Target, an MPN domain-containing protein from Paenibacillus: MYTSIQLTSSVRETVISHCIANKPMEACGFLLGCIDVTQIRITSFVPVANASRSPERQFSMHASDMIPVILNNTFTIVGILHSHPNAAATPSSEDLSTTWYDIPSHWIVSLQQSTIEIAAYQYTHNYLSPNSFTETQTTKFPKKQAQYHPIPIILIEDE

Starting design, a 64-residue minibinder: MSEEEKEALAIAEELMELIEENKGTLKGDLLASALPVFLEEHPEFNSEDMEEVREELIEFIESQ

The two are predicted to dock like this:
């Protein structure tokens, strides 16, 4: 379980700008960085256009936008992010039906109120990873909703 | 095959190879999650001469 996330002011501002620019649509993208034991460190944000047919209530990404980010050799994906233009920064039932369970952090930016709320969560199901010794390999994409746990975000200043 | 079909197939084959090479890692899991999205975005795989390829890709995706 991850215990904290380090986020710089510049990356935070980039995230917020992207989310605001996409209103009333959900914005999305990836957070790149590294993991030191249980601490996630964010180094950059990669905005991705929302490819959903219902972009005010859902997000999706084109494969052509995802694959280059996944194959990045310098940093790895440590978070996936989307915005809630008209809801709180908590996962919806649709968010918890994601196939991206293995991403270390799931971020939600709420634009519902004048004060922007940013939250990050670790998603789990059945308390254990689906790849545990006791589970079959055919359960990689479960149909039921994930459980979620907040990860504290520590804001730090850029150099 | 058309040029579009050849290009889509080449990308799908490269993705399958990368998924196998990275099996058991986060990168491999993310690539395996991207492959169904790629298949959906490329209607080239719905043509009659691509039916066996599409079935093979679906079987591969389901085995991950």
């Amino acid at each position: 379980m991850y215990t904290s996330i380090q986020l710089t002011s510049s990356v935070r501002e980039t995230v917020i700008s992207h989310c605001i620019a996409n209103k009333p649509m959900e914005a999305c993208g990836f957070l790149l960085g590294c993991i030191d034991v249980t601490q996630i460190r964010i180094t950059s944000f990669v905005p991705v256009a929302n490819a959903s047919r219902s972009p005010e209530r859902q997000f999706s990404m084109h494969a052509s936008d995802m694959i280059p980010v996944i194959l990045n050799n310098t940093f790895t994906i440590v978070g996936i992010l989307h915005s809630h233009p008209n809801a709180a920064a908590t996962p919806s039932s649709e968010d918890l039906s994601t196939t991206w369970y293995d991403i270390p952090s799931h971020w939600i930016v709420s634009l519902q109120q004048s004060t922007i709320e940013i939250a990050a969560y670790q998603y789990t199901h059945n308390y254990l990873s689906p790849n545990s010794f006791t589970e079959t390999q055919t359960t990689k994409f479960p149909k039921k909703q994930a459980q979620y746990h907040p990860i504290p975000i520590i804001l730090i200043e850029d150099e | 095959m058309s040029e579009e079909e050849k290009e889509a197939l080449a990308i799908a084959e490269e993705l399958m190879e990368l998924i196998e090479e990275n099996k058991g890692t986060l990168k491999g899991d993310l690539l395996a999650s991207a492959l169904p999205v790629f298949l959906e975005e490329h209607p080239e795989f719905n043509s009659e001469d691509m039916e066996e390829v599409r079935e093979e890709l679906i079987e591969f995706i389901e085995s991950q």

The site centred on a hydrophobic helical face of the target, formed by A63, M66, I67, I70 and L71, together with I77 on a strand and loops carrying H62, W100, D102, I103 and P104. The starting binder met it mainly through helix 2, with support from helix 1. Each variant was compared with the baseline, meaning the best design up to that point, and all substitutions were in the binder. The structures and binding effects described here were computed and would need confirming by experiment.

E41A, in helix 2, was predicted to weaken binding greatly. The glutamate had rested against target H62 and A63, hydrogen bonding to H62 and to the backbone of A63. With alanine, the binder could not be placed reliably on the target. A methyl group cannot accept hydrogen bonds, so the result suggested that these polar interactions anchored this end of the helix. E41 was kept.

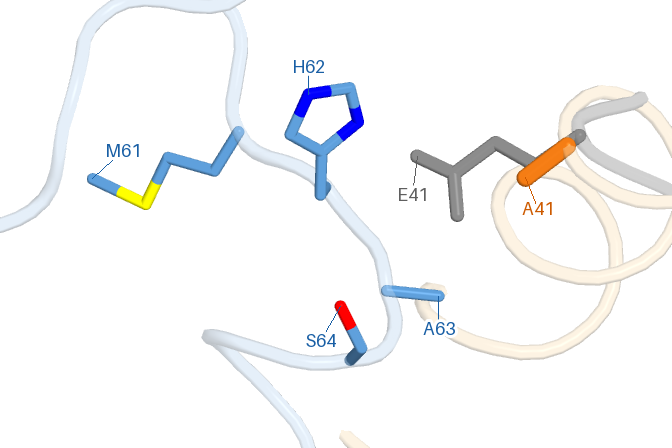
E41A laid onto the earlier design's pose, with the old side chain in gray, the new one in orange and target M61, H62, A63 and S64 in blue. Here and below, any dashes link polar atoms that lie close in one sampled model; the discussion ignores those that don't recur across predictions.

With S33I, in the middle of helix 2, the modelled interaction got stronger. Both serine and isoleucine lay against target W100, so the partner was unchanged. The larger, nonpolar isoleucine probably covered the indole ring better than a small hydroxyl-bearing side chain could. This variant became the baseline.

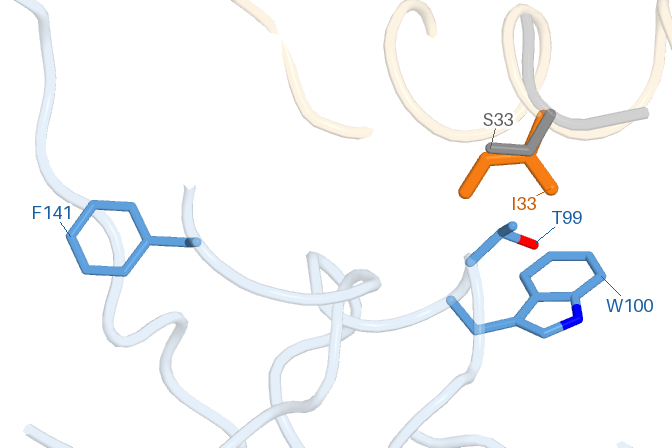
S33I beside target T99, W100 and F141.

The predicted effect of L31F, also in helix 2, was negative. Phenylalanine contacted target I70 and L71 just as leucine had, and binder K27 gained a contact with target I70, so the contacts alone did not explain the loss. A rigid ring may have fitted this aliphatic surface less well. Leucine stayed.

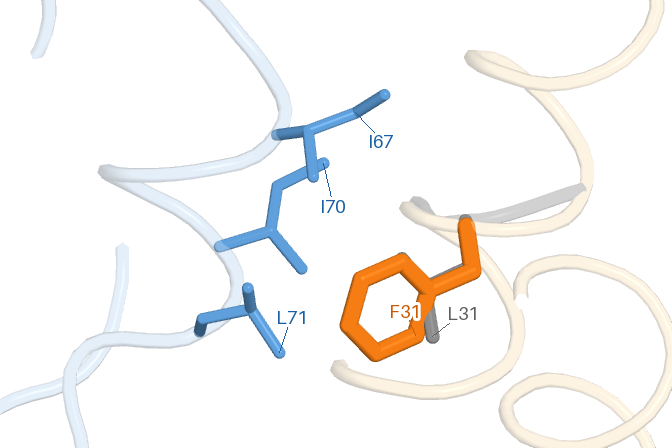
L31F with target I67, I70 and L71.

N22E, in helix 1, left predicted binding about the same. Neither asparagine nor glutamate made a lasting contact with the target, leaving the added charge without an evident partner. The substitution was not carried forward.

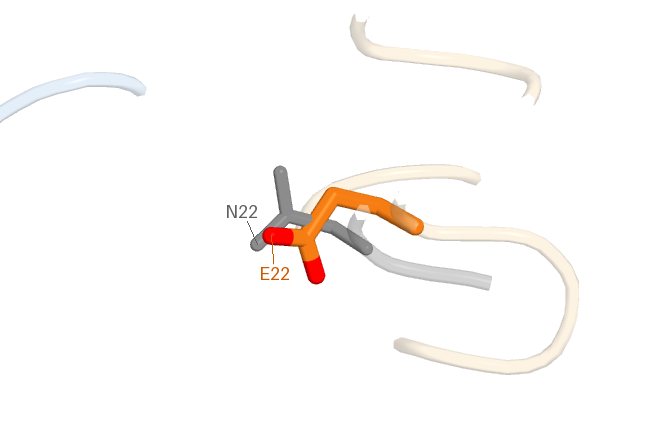
N22E, with no target residue near enough to draw.

D29N in helix 2 and E56R in helix 3 were together predicted to strengthen binding. Binder D29 had placed a negative charge close to target D102, whereas the neutral amide of asparagine formed a hydrogen bond with that residue. Position 56 had no consistent target contact before or after. Exchanging repulsion for a hydrogen bond was the likelier explanation, but neither substitution was tested alone. Both entered the baseline alongside S33I.

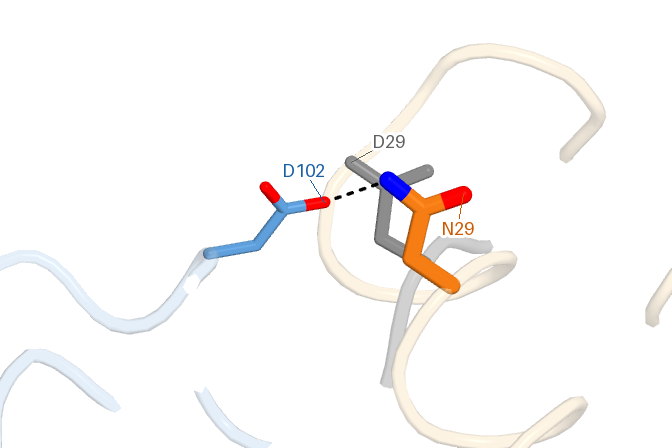
D29N next to target D102.

K6R, near the start of helix 1, had essentially no predicted effect. It preserved the positive charge at a position where neither side chain engaged the target, and the baseline retained lysine.

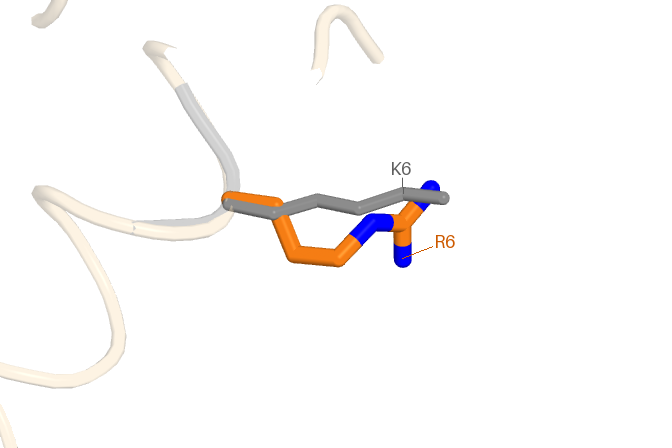
K6R, with the old binder laid onto the new pose and no target residue within drawing range.

L30V, in helix 2, made the modelled interaction much weaker. Leucine had sat among target I70, I77, W100 and I103, where the helix, strand and loop came together. The valine variant gave no dependable binding arrangement. Valine is also hydrophobic, but it is shorter and branches nearer the backbone, so it probably could not fill this pocket. L30 was retained.

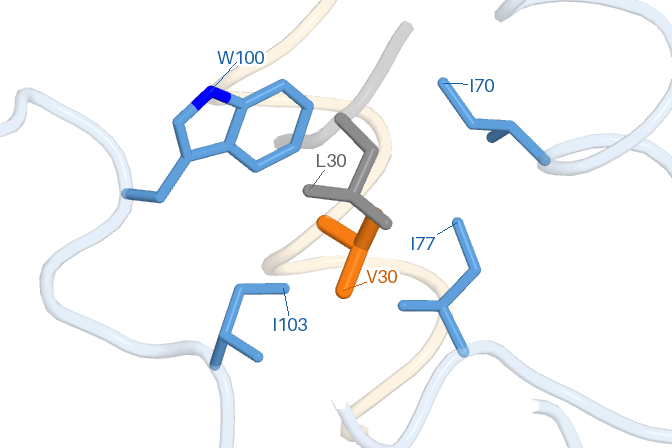
L30V among target I70, I77, W100 and I103.

Combining L26E and E41D, at opposite ends of helix 2, had a strongly negative predicted effect. At position 26, leucine's contact with target D102 gave way to a glancing one with target T76, perhaps because the acidic D102 repelled glutamate. At position 41, the shorter aspartate kept the hydrogen bonds to target H62 and the A63 backbone but lost the packing against H62. Either substitution could have been responsible, and neither was kept.

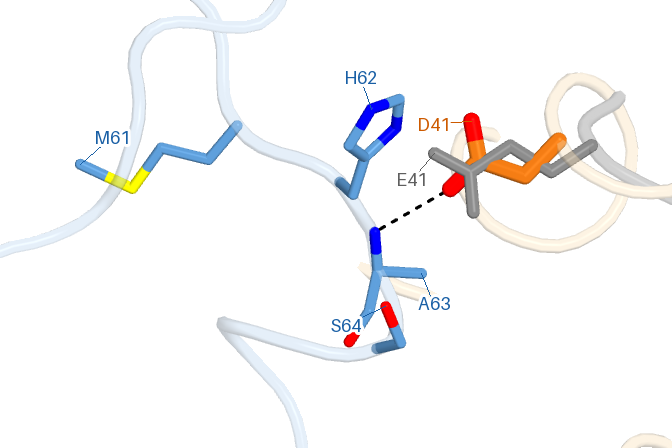
E41D with target M61, H62, A63 and S64.

L26W on its own was predicted to weaken binding sharply. Tryptophan lay against target T76 and I77 and gave up leucine's contact with D102. The bulky ring may have been unable to fit beside the D102 loop, and its new contacts apparently did not compensate. The baseline was unchanged.

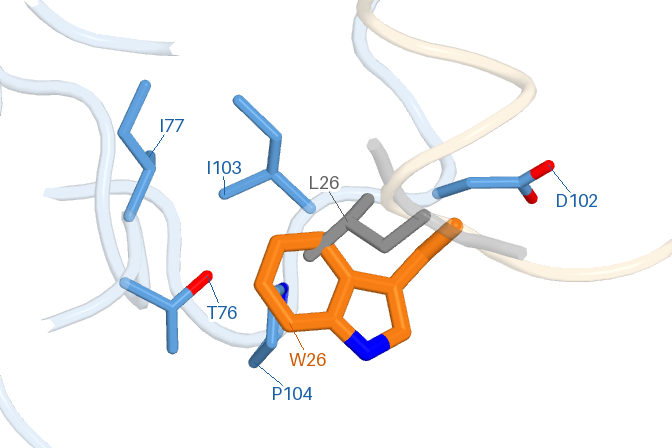
L26W with target T76, I77, D102, I103 and P104.

For P36S, within helix 2, the predicted effect was positive. Proline had made no persistent target contact, and serine only grazed target T139. However, the binder shifted, and its helix 3 residue I61 came to rest on target F141. Proline constrains the backbone and lacks the amide hydrogen used in helical bonding, so removing it may have let the helix settle more favorably. P36S joined the baseline.

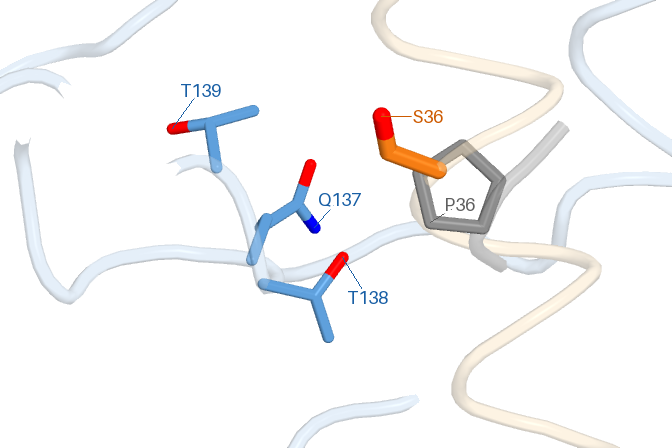
P36S near target Q137, T138 and T139.

H42N, in the loop after helix 2, made no appreciable difference to the modelled interaction. Neither residue was in regular contact with the target, and histidine remained.

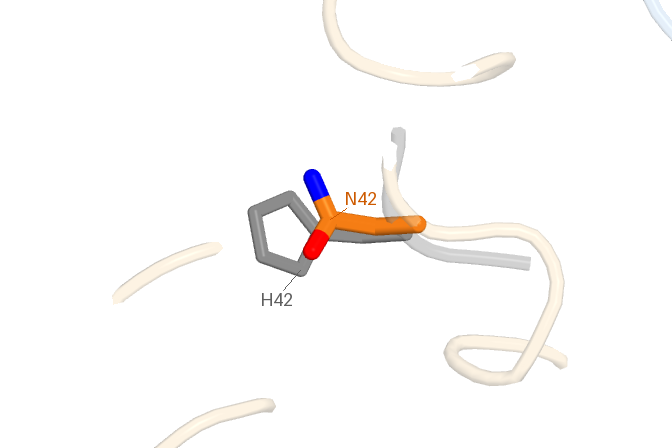
H42N, with no target residue close enough to show.

Pairing H42N with its loop neighbor P43A also left predicted binding about level. Neither position engaged the target before or after, yet the binder moved, losing the contacts of its A34 with target I67 and its I61 with target F141. Why these losses carried no clear cost was not apparent. The pair was not adopted.

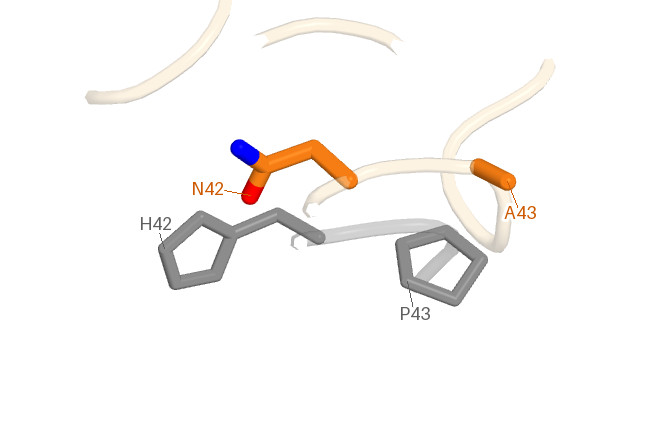
H42N and P43A, with no target residue in drawing range.

Back in helix 2, the predicted effect of L26M was neutral. Leucine contacted target D102 and I103 in this baseline, while methionine contacted D102 and P104. Unlike glutamate and tryptophan, methionine stayed against this loop, suggesting that the position suited a nonpolar side chain of moderate size. Leucine was left in place.

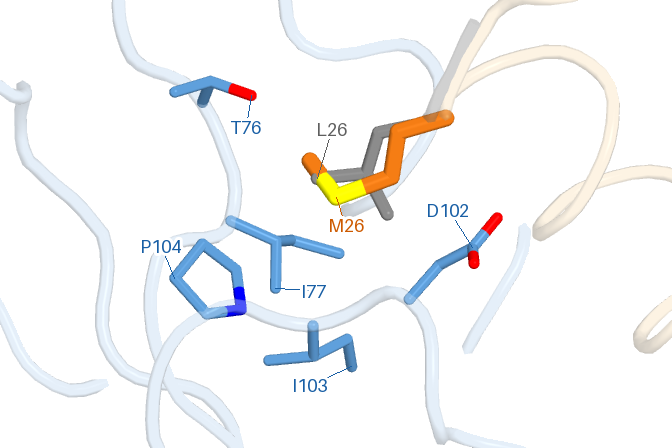
L26M with target T76, I77, D102, I103 and P104.

S36D left the modelled interaction about as strong as before. Where serine had brushed target T139, aspartate formed a salt bridge with target K140 and leaned on F141, and binder I61 also reached K140. The cost of stripping water from the charges may have offset these contacts. The similar showing of serine and aspartate fitted the idea that removing proline was what mattered here. Serine stayed.

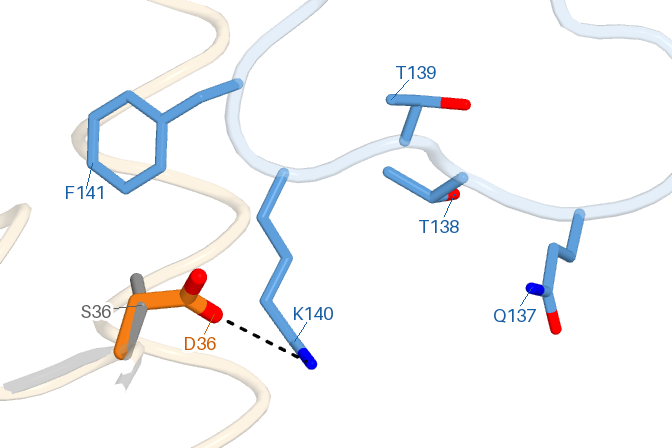
S36D beside target Q137, T138, T139, K140 and F141.

I33V was predicted to weaken binding. Valine still touched target T99 and W100, but the binder shifted: its L39 and E40 gained contacts with target F141, including a hydrogen bond from E40 to that residue's backbone, while its L15 parted from target I67. Since both serine and valine fared worse than isoleucine, position 33 appeared to benefit from more nonpolar bulk against W100. Isoleucine was kept.

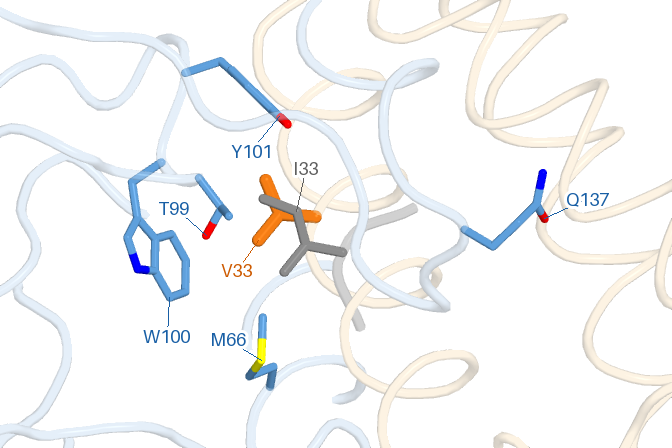
I33V with target M66, T99, W100, Y101 and Q137.

With S36P in helix 2 and I61L in helix 3, the modelled interaction got weaker. Position 36 lost its light touch on target T139, and position 61 no longer rested on target F141. The binder also moved, separating its A34 from target I67 and breaking the hydrogen bond between its E41 and target H62. The result agreed with the earlier evidence against proline, although the contribution of I61L could not be separated. Both substitutions were dropped.

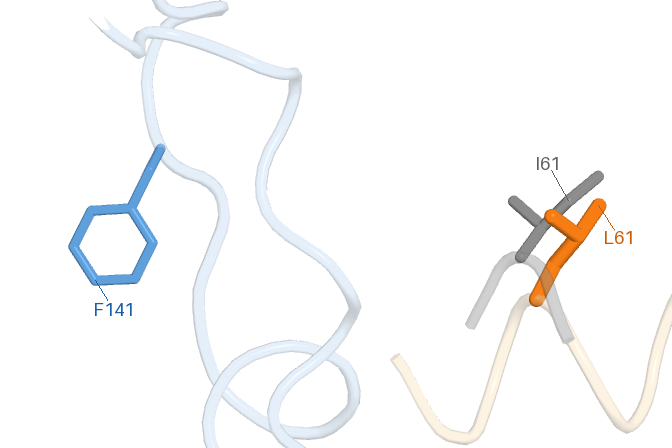
I61L near target F141.

The best design overall carried D29N, S33I, P36S and E56R. Its interface was modelled with confidence, and it was predicted to bind much more strongly than the starting design.

Final design: MSEEEKEALAIAEELMELIEENKGTLKGNLLAIALSVFLEEHPEFNSEDMEEVRERLIEFIESQ

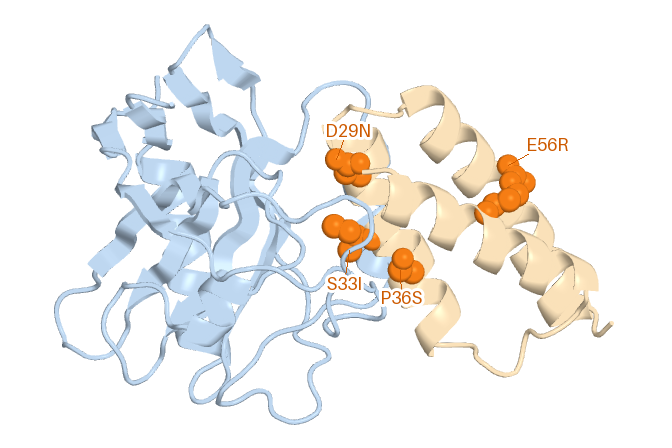
The whole final complex, with the target in pale blue, the binder in pale orange and side chains that differ from the start as orange spheres.

The predictions favored a binder whose helix 2 presented closely fitting aliphatic side chains: L30 in the pocket formed by target I70, I77, W100 and I103, L31 against target I70 and L71, I33 over target W100, and leucine or methionine at position 26 beside the target's D102 loop. Binder L15, A34, V37 and F38 covered more of the target helix, and I61 reached target F141, though none of these was tested alone. Among polar residues, the predictions favored glutamate at position 41 for target H62 and the A63 backbone, and probably asparagine at 29 opposite target D102, while position 36 accepted serine or aspartate. They argued against smaller side chains at 30, 33 and 41, aromatic bulk at 26 and 31, proline at 36 and, less certainly, negative charge near target D102. The substitutions tried at positions 6, 22, 42 and 43, off the interface, offered no predicted gain.